Student: The target is elongation factor 1-beta, or possibly one domain of it, and the binder is a 122-residue nanobody.

The target sequence is: MGEVIIGFKIYPKAVETDLEQLRGEIGKGLPSQARVHMSRFEPIAFGLNALLMDIIIPEQGELADKVEEIIRSNANVENVEVLSQRRVLKL

The starting nanobody is: QVQLVESGGGLVQAGGSLRLSCAASGRTDSINAVGWFRQAPGKERDIVAAILLGLGLTYYADSVKGRFTISRDNAKNTVYLQMNSLKPEDTAVYYCNAFYDDSGSGEYWNSWGQGTQVTVSS

Here is the predicted structure of the unmutated complex.
């Protein structure tokens, strides 16, 4: 069974949204099979930043959708885009 | 280059409404975002509202949320700020700013309009 890395670009609800806190909330809300591979903040415009998170999950079709739904349902998330999805090959 | 012209300011009584327009010309296809800012006398220029043109996402300062609406008309290359339920503390010069990418350069640019005065009397 392989793993996939999914890159999410997460748009906060407001300019004032605390992205450090949002990152922590999302991480805590992930299912036990998921883990954060990396995260960073990316400027968008006018002081607004997006939260980028790469999340590793087992290759199970419903799990990717579940993770996206958890992120999208967070009260401090306005929108989320999937930037990338790739398999992690074990060698 | 991007040029911006604001219009629609004026004097209005508290509780009234105004609609500001920000007309863009030049390389309007390169604009990524448009923001409305305001500056009251003796204060810094603060963001009021923004629209991300690619996704259509809109953002508002807490002080105007529920009262102001930013929107766009792509056919006219114009961004609007509808201001309802105006209060004396909304009195300021309002500026629009276009944030755009000079294609192929990797540099970002800002263009400001000249500003339009909004005065809300009690």
């Amino acid at each position: 069974m392989g793993e996939v890395i999914i890159g999410f670009k997460i748009y906060p609800k407001a300019v004032e949204t605390d992205l450090e806190q949002l990152r922590g909330e999302i991480g805590k809300g992930l299912p036990s099979q998921a883990r954060v591979h990396m995260s960073r903040f990316e400027p968008i415009a006018f002081g607004l930043n997006a939260l980028l998170m790469d999340i590793i999950i087992p290759e199970q079709g419903e799990l990717a959708d579940k993770v996206e739904e958890i992120i999208r349902s967070n009260a401090n998330v306005e929108n989320v885009e999937v930037l990338s999805q790739r398999r992690v090959l074990k060698l | 280059q991007v040029q911006l012209v604001e219009s629609g300011g004026g004097l209005v009584q508290a509780g009234g409404s105004l609609r500001l327009s920000c007309a863009a010309s030049g390389r309007t296809d390169s604009i990524n975002a448009v923001g409305w800012f305001r500056q009251a006398p003796g204060k810094e220029r603060d963001i009021v509202a923004a629209i991300l043109l690619g996704l259509g996402l809109t953002y508002y300062a807490d002080s105007v949320k529920g009262r102001f609406t930013i929107s766009r008309d792509n056919a006219k290359n114009t961004v609007y700020l509808q201001m309802n339920s105006l209060k004396p503390e909304d009195t300021a010069v309002y500026y629009c700013n276009a944030f755009y990418d000079d294609s192929g350069s990797g540099e970002y640019w800002n263009s400001w309009g000249q500003g339009t005065q909004v005065t809300v009397s009690s």

With each chain numbered sequentially, where is the site?

Tutor: It covers the target's strand residues Tyr11 to Ala14, Ile44, Ala45, Leu48, Glu78, Asn79 and Glu81, and loop residues Val15, Glu16 and Phe46. The starting nanobody surrounds Phe46 with Ala33 of CDR1, Ala50 of CDR2, Asn97 and Phe99 of CDR3, and framework residues Phe37 and Ile47, while its CDR2 leucines lie against the target's Tyr11. All structures and binding effects here are computed, and none is measured.

Student: Each mutation goes into the best nanobody so far, the baseline. What does Y59L in CDR2 do?

Tutor: The variant scores level with the baseline, so Tyr59 stays. The tyrosine hydrogen-bonds to the backbone of the target's Pro12 and rests against Lys13, Ala14 and Leu48, whereas leucine only touches Pro12. New contacts may compensate: the binder's Ile47 meets Leu48, and its Tyr60 and Asp62 form backbone hydrogen bonds with Val15 and Glu16, respectively.

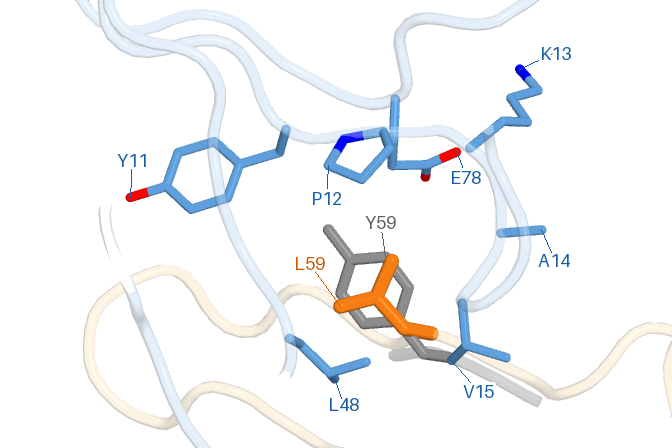
Y59L near the target's Pro12, Lys13, Ala14 and Leu48, with the old side chain gray, the new one orange and target residues blue. Each close-up shows one of several predicted models, with close polar atoms joined by dashes; the text follows the consensus of the predictions, so the two can differ.

Student: What about L57I, also in CDR2?

Tutor: Predicted affinity is essentially unchanged, and Leu57 is kept. Isoleucine still lies against the target's Tyr11 and Asn79 but loses Glu78, which suggests that this contact matters little.

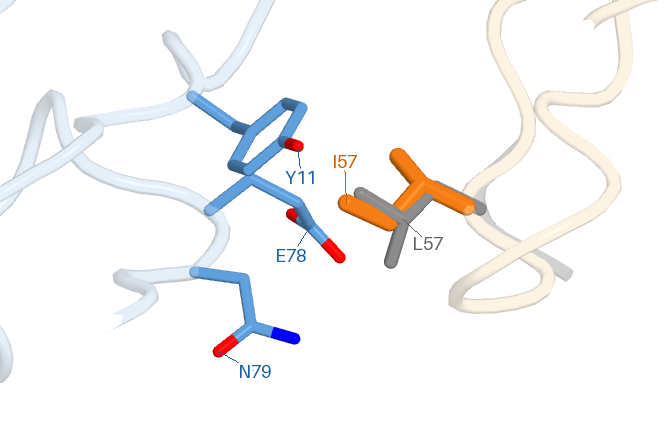
L57I beside the target's Tyr11, Glu78 and Asn79.

Student: And a larger ring at 59, with Y59W?

Tutor: The modelled interaction is about as strong as before, so the baseline stands. Tryptophan preserves the hydrogen bond to the target's Pro12 backbone and the contacts with Ala14 and Leu48, trading Lys13 for Tyr11 and Ile44. The binder's Asp62 also gains contact and a backbone hydrogen bond with Glu16. The larger ring seems to fit without adding anything overall.

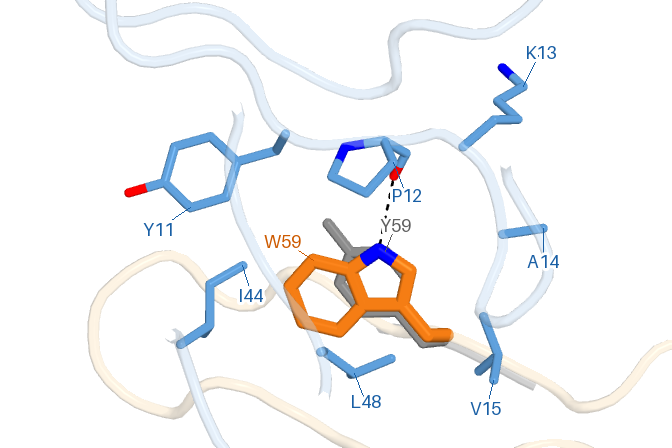
Y59W among the target's Tyr11, Pro12, Ala14, Ile44 and Leu48.

Student: How does G54R in CDR2 fare?

Tutor: It is expected to enhance affinity greatly, and this variant becomes the baseline. Glycine has no lasting contact with the target. Arginine hydrogen-bonds to the target's Tyr11 and forms a salt bridge with Glu81. Its long, positively charged side chain probably suits a spot where a tyrosine and a carboxylate lie close together.

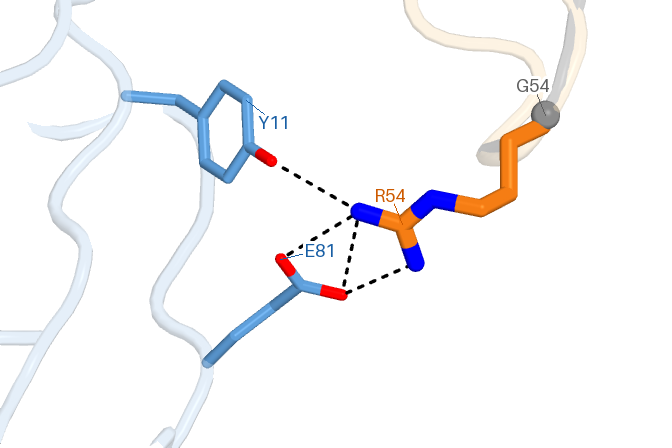
G54R with the target's Tyr11 and Glu81.

Student: What happens with S103Y in CDR3?

Tutor: The variant scores about the same as the baseline and is not carried forward. Neither serine nor tyrosine engages the target consistently, so the added ring apparently has nothing to work with.

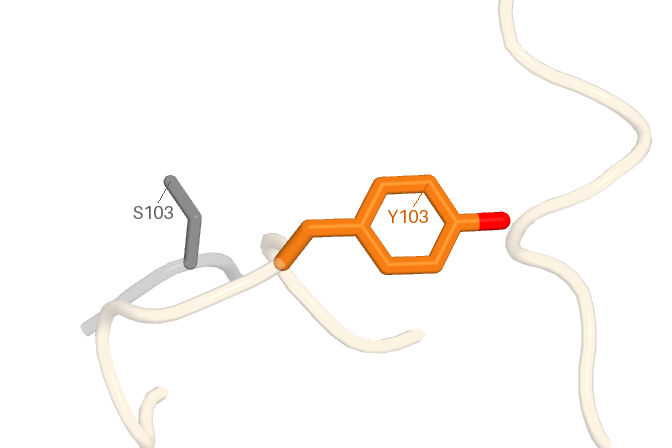
S103Y, with no target residue near enough to be drawn.

Student: Suppose position 54 takes a tyrosine, R54Y.

Tutor: The modelled interaction gets much weaker. Tyrosine only grazes the target's Glu81, and both the salt bridge and the hydrogen bond to Tyr11 disappear. Bulk alone does not appear to replace arginine's charge and reach.

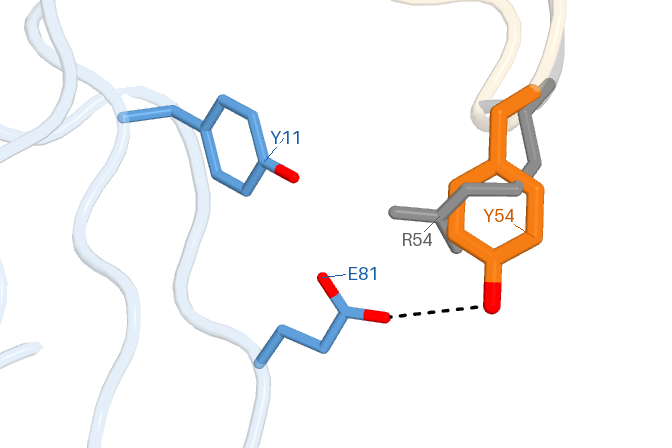
R54Y next to the target's Tyr11 and Glu81.

Student: What does the model make of Y59D?

Tutor: This variant is far less likely to bind, by the model. It cannot be placed reliably on the target, so its contacts are unknown. A short, charged aspartate may be a poor substitute where tyrosine covers the target's nonpolar Ala14 and Leu48.

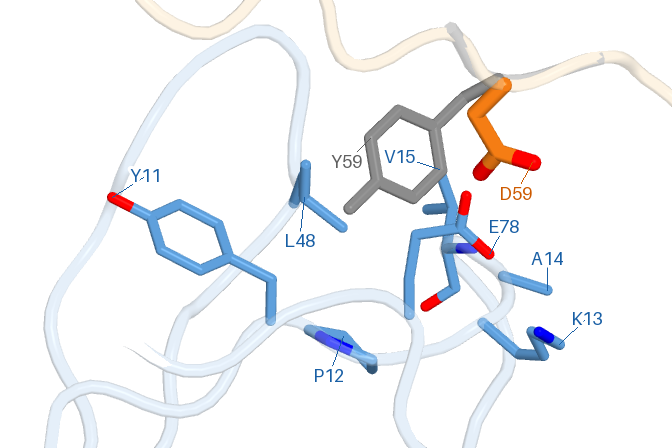
Y59D laid onto the earlier design's pose, near the target's Pro12, Ala14 and Leu48.

Student: And reversing the charge at 54, with R54E?

Tutor: That is computed to be unfavorable. Glutamate keeps neither of arginine's bonds and finds no stable partner, and its charge could repel the target's Glu81. Since the neutral tyrosine suffers a larger setback, though, losing arginine's interactions is the likelier main cause.

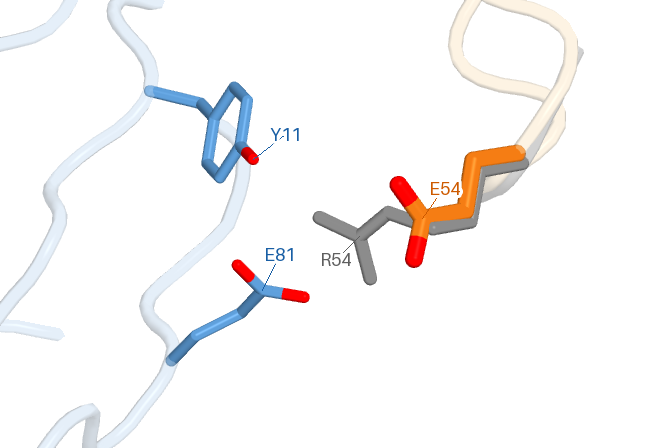
R54E alongside the target's Tyr11 and Glu81.

Student: How about a small side chain at 59, Y59A?

Tutor: It scores below the baseline. Alanine loses the hydrogen bond to the target's Pro12 and merely brushes Pro12, Lys13, Val15 and Leu48. The binder's Ile47 and Tyr60 pick up Val15, and its Asp62 picks up Glu16, but its Leu52 loses Leu48 and its Arg54 loses the bond to Tyr11. Leucine is tolerated at 59 without the Pro12 bond, albeit in the earlier baseline, so the missing bulk may be what matters.

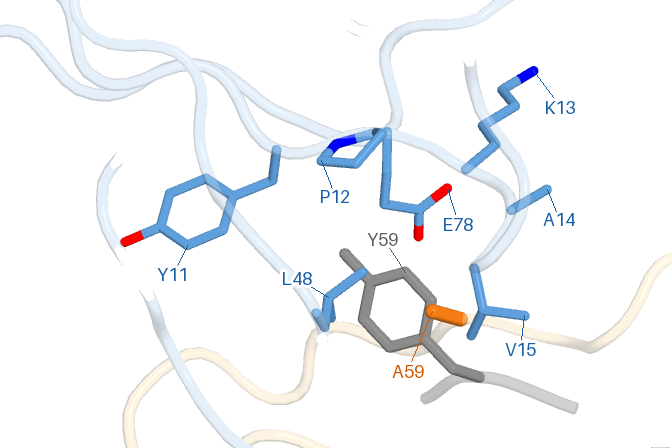
Y59A facing the target's Pro12, Lys13, Val15 and Leu48.

Student: What is the effect of L52M in CDR2?

Tutor: It is expected to reduce affinity. Leucine nestles among the target's Tyr11, Ile44 and Leu48, while methionine gives up those contacts for Ala45. Both side chains are hydrophobic, so leucine's branched shape is probably the better fit.

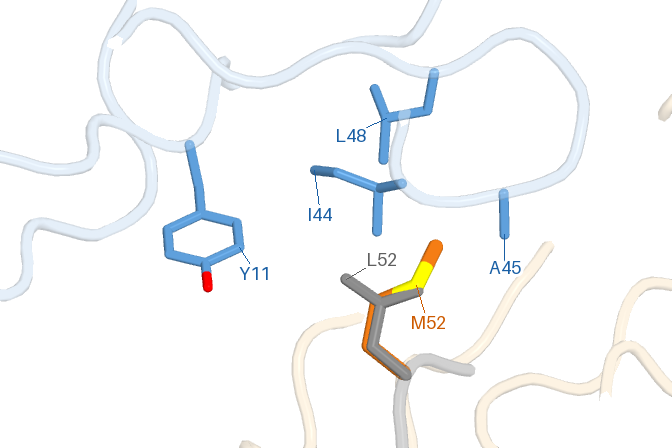
L52M with the target's Tyr11, Ile44, Ala45 and Leu48.

Student: What about another arginine in CDR2, L55R?

Tutor: The variant scores far below the baseline. Leucine lies against the target's Tyr11 and Glu81. Arginine keeps Glu81 and even forms a salt bridge with it, but leaves Tyr11, and the binder's Arg54 loses its hydrogen bond to that tyrosine. The new bridge apparently cannot pay for the disruption around Tyr11.

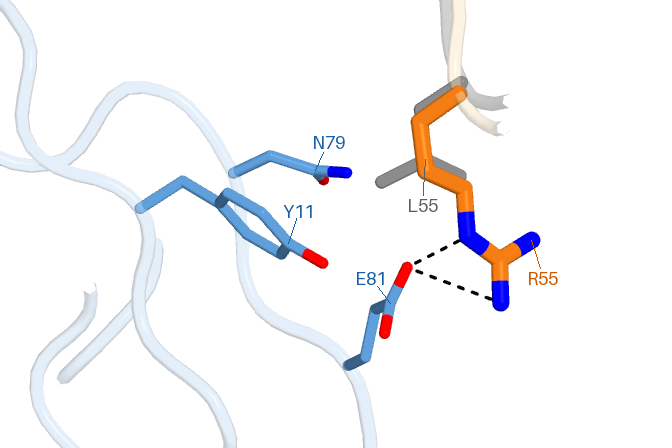
L55R near the target's Tyr11, Asn79 and Glu81.

Student: And an aromatic ring at 57, L57F?

Tutor: The mutation is computed to be strongly unfavorable. Phenylalanine touches the target's Tyr11 and Asn79, just as leucine does in this baseline, so its own contacts do not explain the drop. The binder's Arg54 again loses its bond to Tyr11, hinting that a ring disturbs the neighborhood in a way the smaller isoleucine may not.

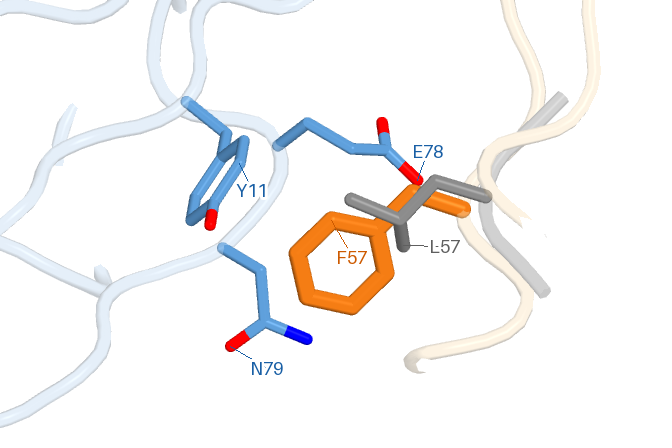
L57F against the target's Tyr11 and Asn79.

Student: How does a positive charge do at 59, with Y59K?

Tutor: By the model, binding becomes much less likely. No trustworthy arrangement of the complex emerges, so there are no new contacts to compare with tyrosine's. Together with the aspartate variant, this suggests that the patch around the target's Ala14 and Leu48 accepts neither charge.

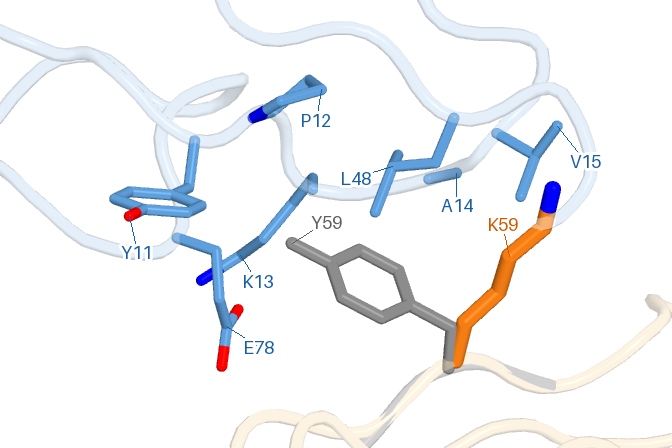
Y59K superimposed on the earlier design's pose, near the target's Pro12, Ala14 and Leu48.

Student: What does A33Y do in CDR1?

Tutor: It is expected to reduce affinity sharply. Alanine sits against the target's Phe46, and with tyrosine the model finds no dependable way to seat the nanobody. A plausible reason is that the new ring takes up room that Phe46 needs.

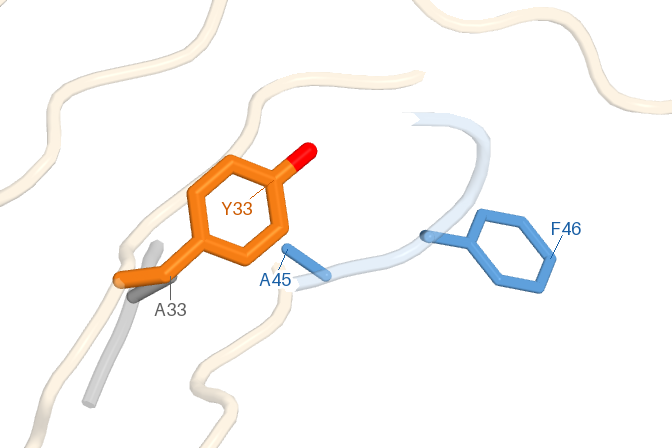
A33Y by the target's Ala45 and Phe46.

Student: And N110I in CDR3?

Tutor: The modelled interaction gets weaker, so Asn110 stays. Asparagine makes only glancing contact with the target's Phe46, and isoleucine makes none that persists. So small a change hardly accounts for the result, and an effect on the shape of CDR3 is only a guess.

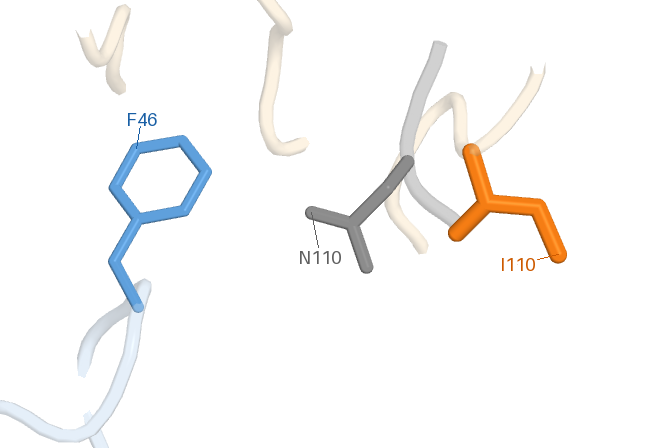
N110I near the target's Phe46.

Student: What happens with F99H in CDR3?

Tutor: The variant scores above the baseline and replaces it. Like phenylalanine, histidine lies against the target's Ala45 and Phe46, and it adds a hydrogen bond to the backbone of Ile44. The gain probably comes from keeping a flat ring while supplying a polar group that phenylalanine lacks.

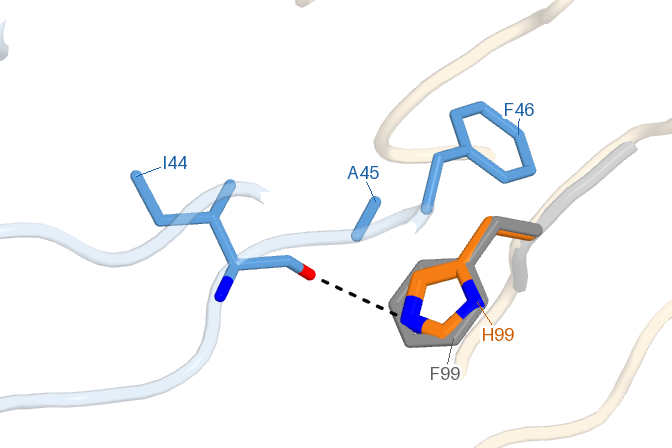
F99H with the target's Ile44, Ala45 and Phe46.

Student: Which design is best overall?

Tutor: The one carrying G54R/F99H. It is expected to bind far more strongly than the starting nanobody, although its modelled interface is only moderately certain.

Its sequence is: QVQLVESGGGLVQAGGSLRLSCAASGRTDSINAVGWFRQAPGKERDIVAAILLRLGLTYYADSVKGRFTISRDNAKNTVYLQMNSLKPEDTAVYYCNAHYDDSGSGEYWNSWGQGTQVTVSS

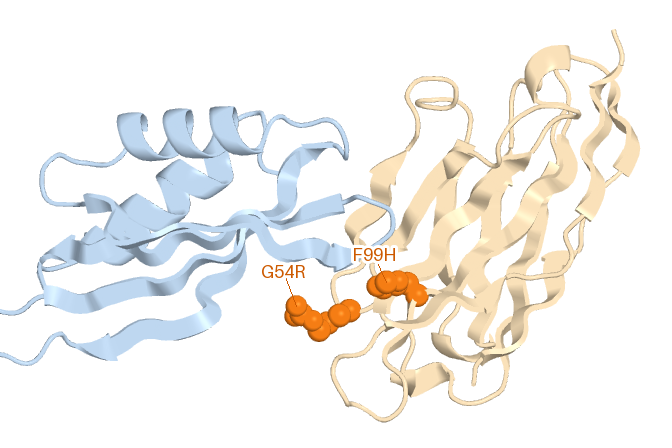
The whole final complex, with the target pale blue, the binder pale orange and the side chains changed by G54R/F99H as orange spheres.

Student: So what does this target want from a binder?

Tutor: Around the target's Tyr11 and Glu81, the predictions favor arginine at binder position 54, which supplies both a hydrogen bond and a salt bridge. Beside it they favor leucine at 52 and 55, and leucine or isoleucine at 57. Position 59 appears to need a sizeable uncharged side chain near the target's Pro12, with tyrosine, tryptophan and leucine comparable in the starting background.

Around the target's Phe46, they favor a small residue at binder position 33 and histidine at 99, which also reaches the Ile44 backbone. The binder's Phe37, Ile47, Ala50 and Asn97 complete that enclosure, though no variant tests them.

The predictions argue against charge or alanine at 59, large rings at 33 or 57, methionine at 52, isoleucine at 110, and tyrosine or glutamate at 54. They also disfavor arginine at 55, where a new salt bridge comes at the cost of the hold on the target's Tyr11.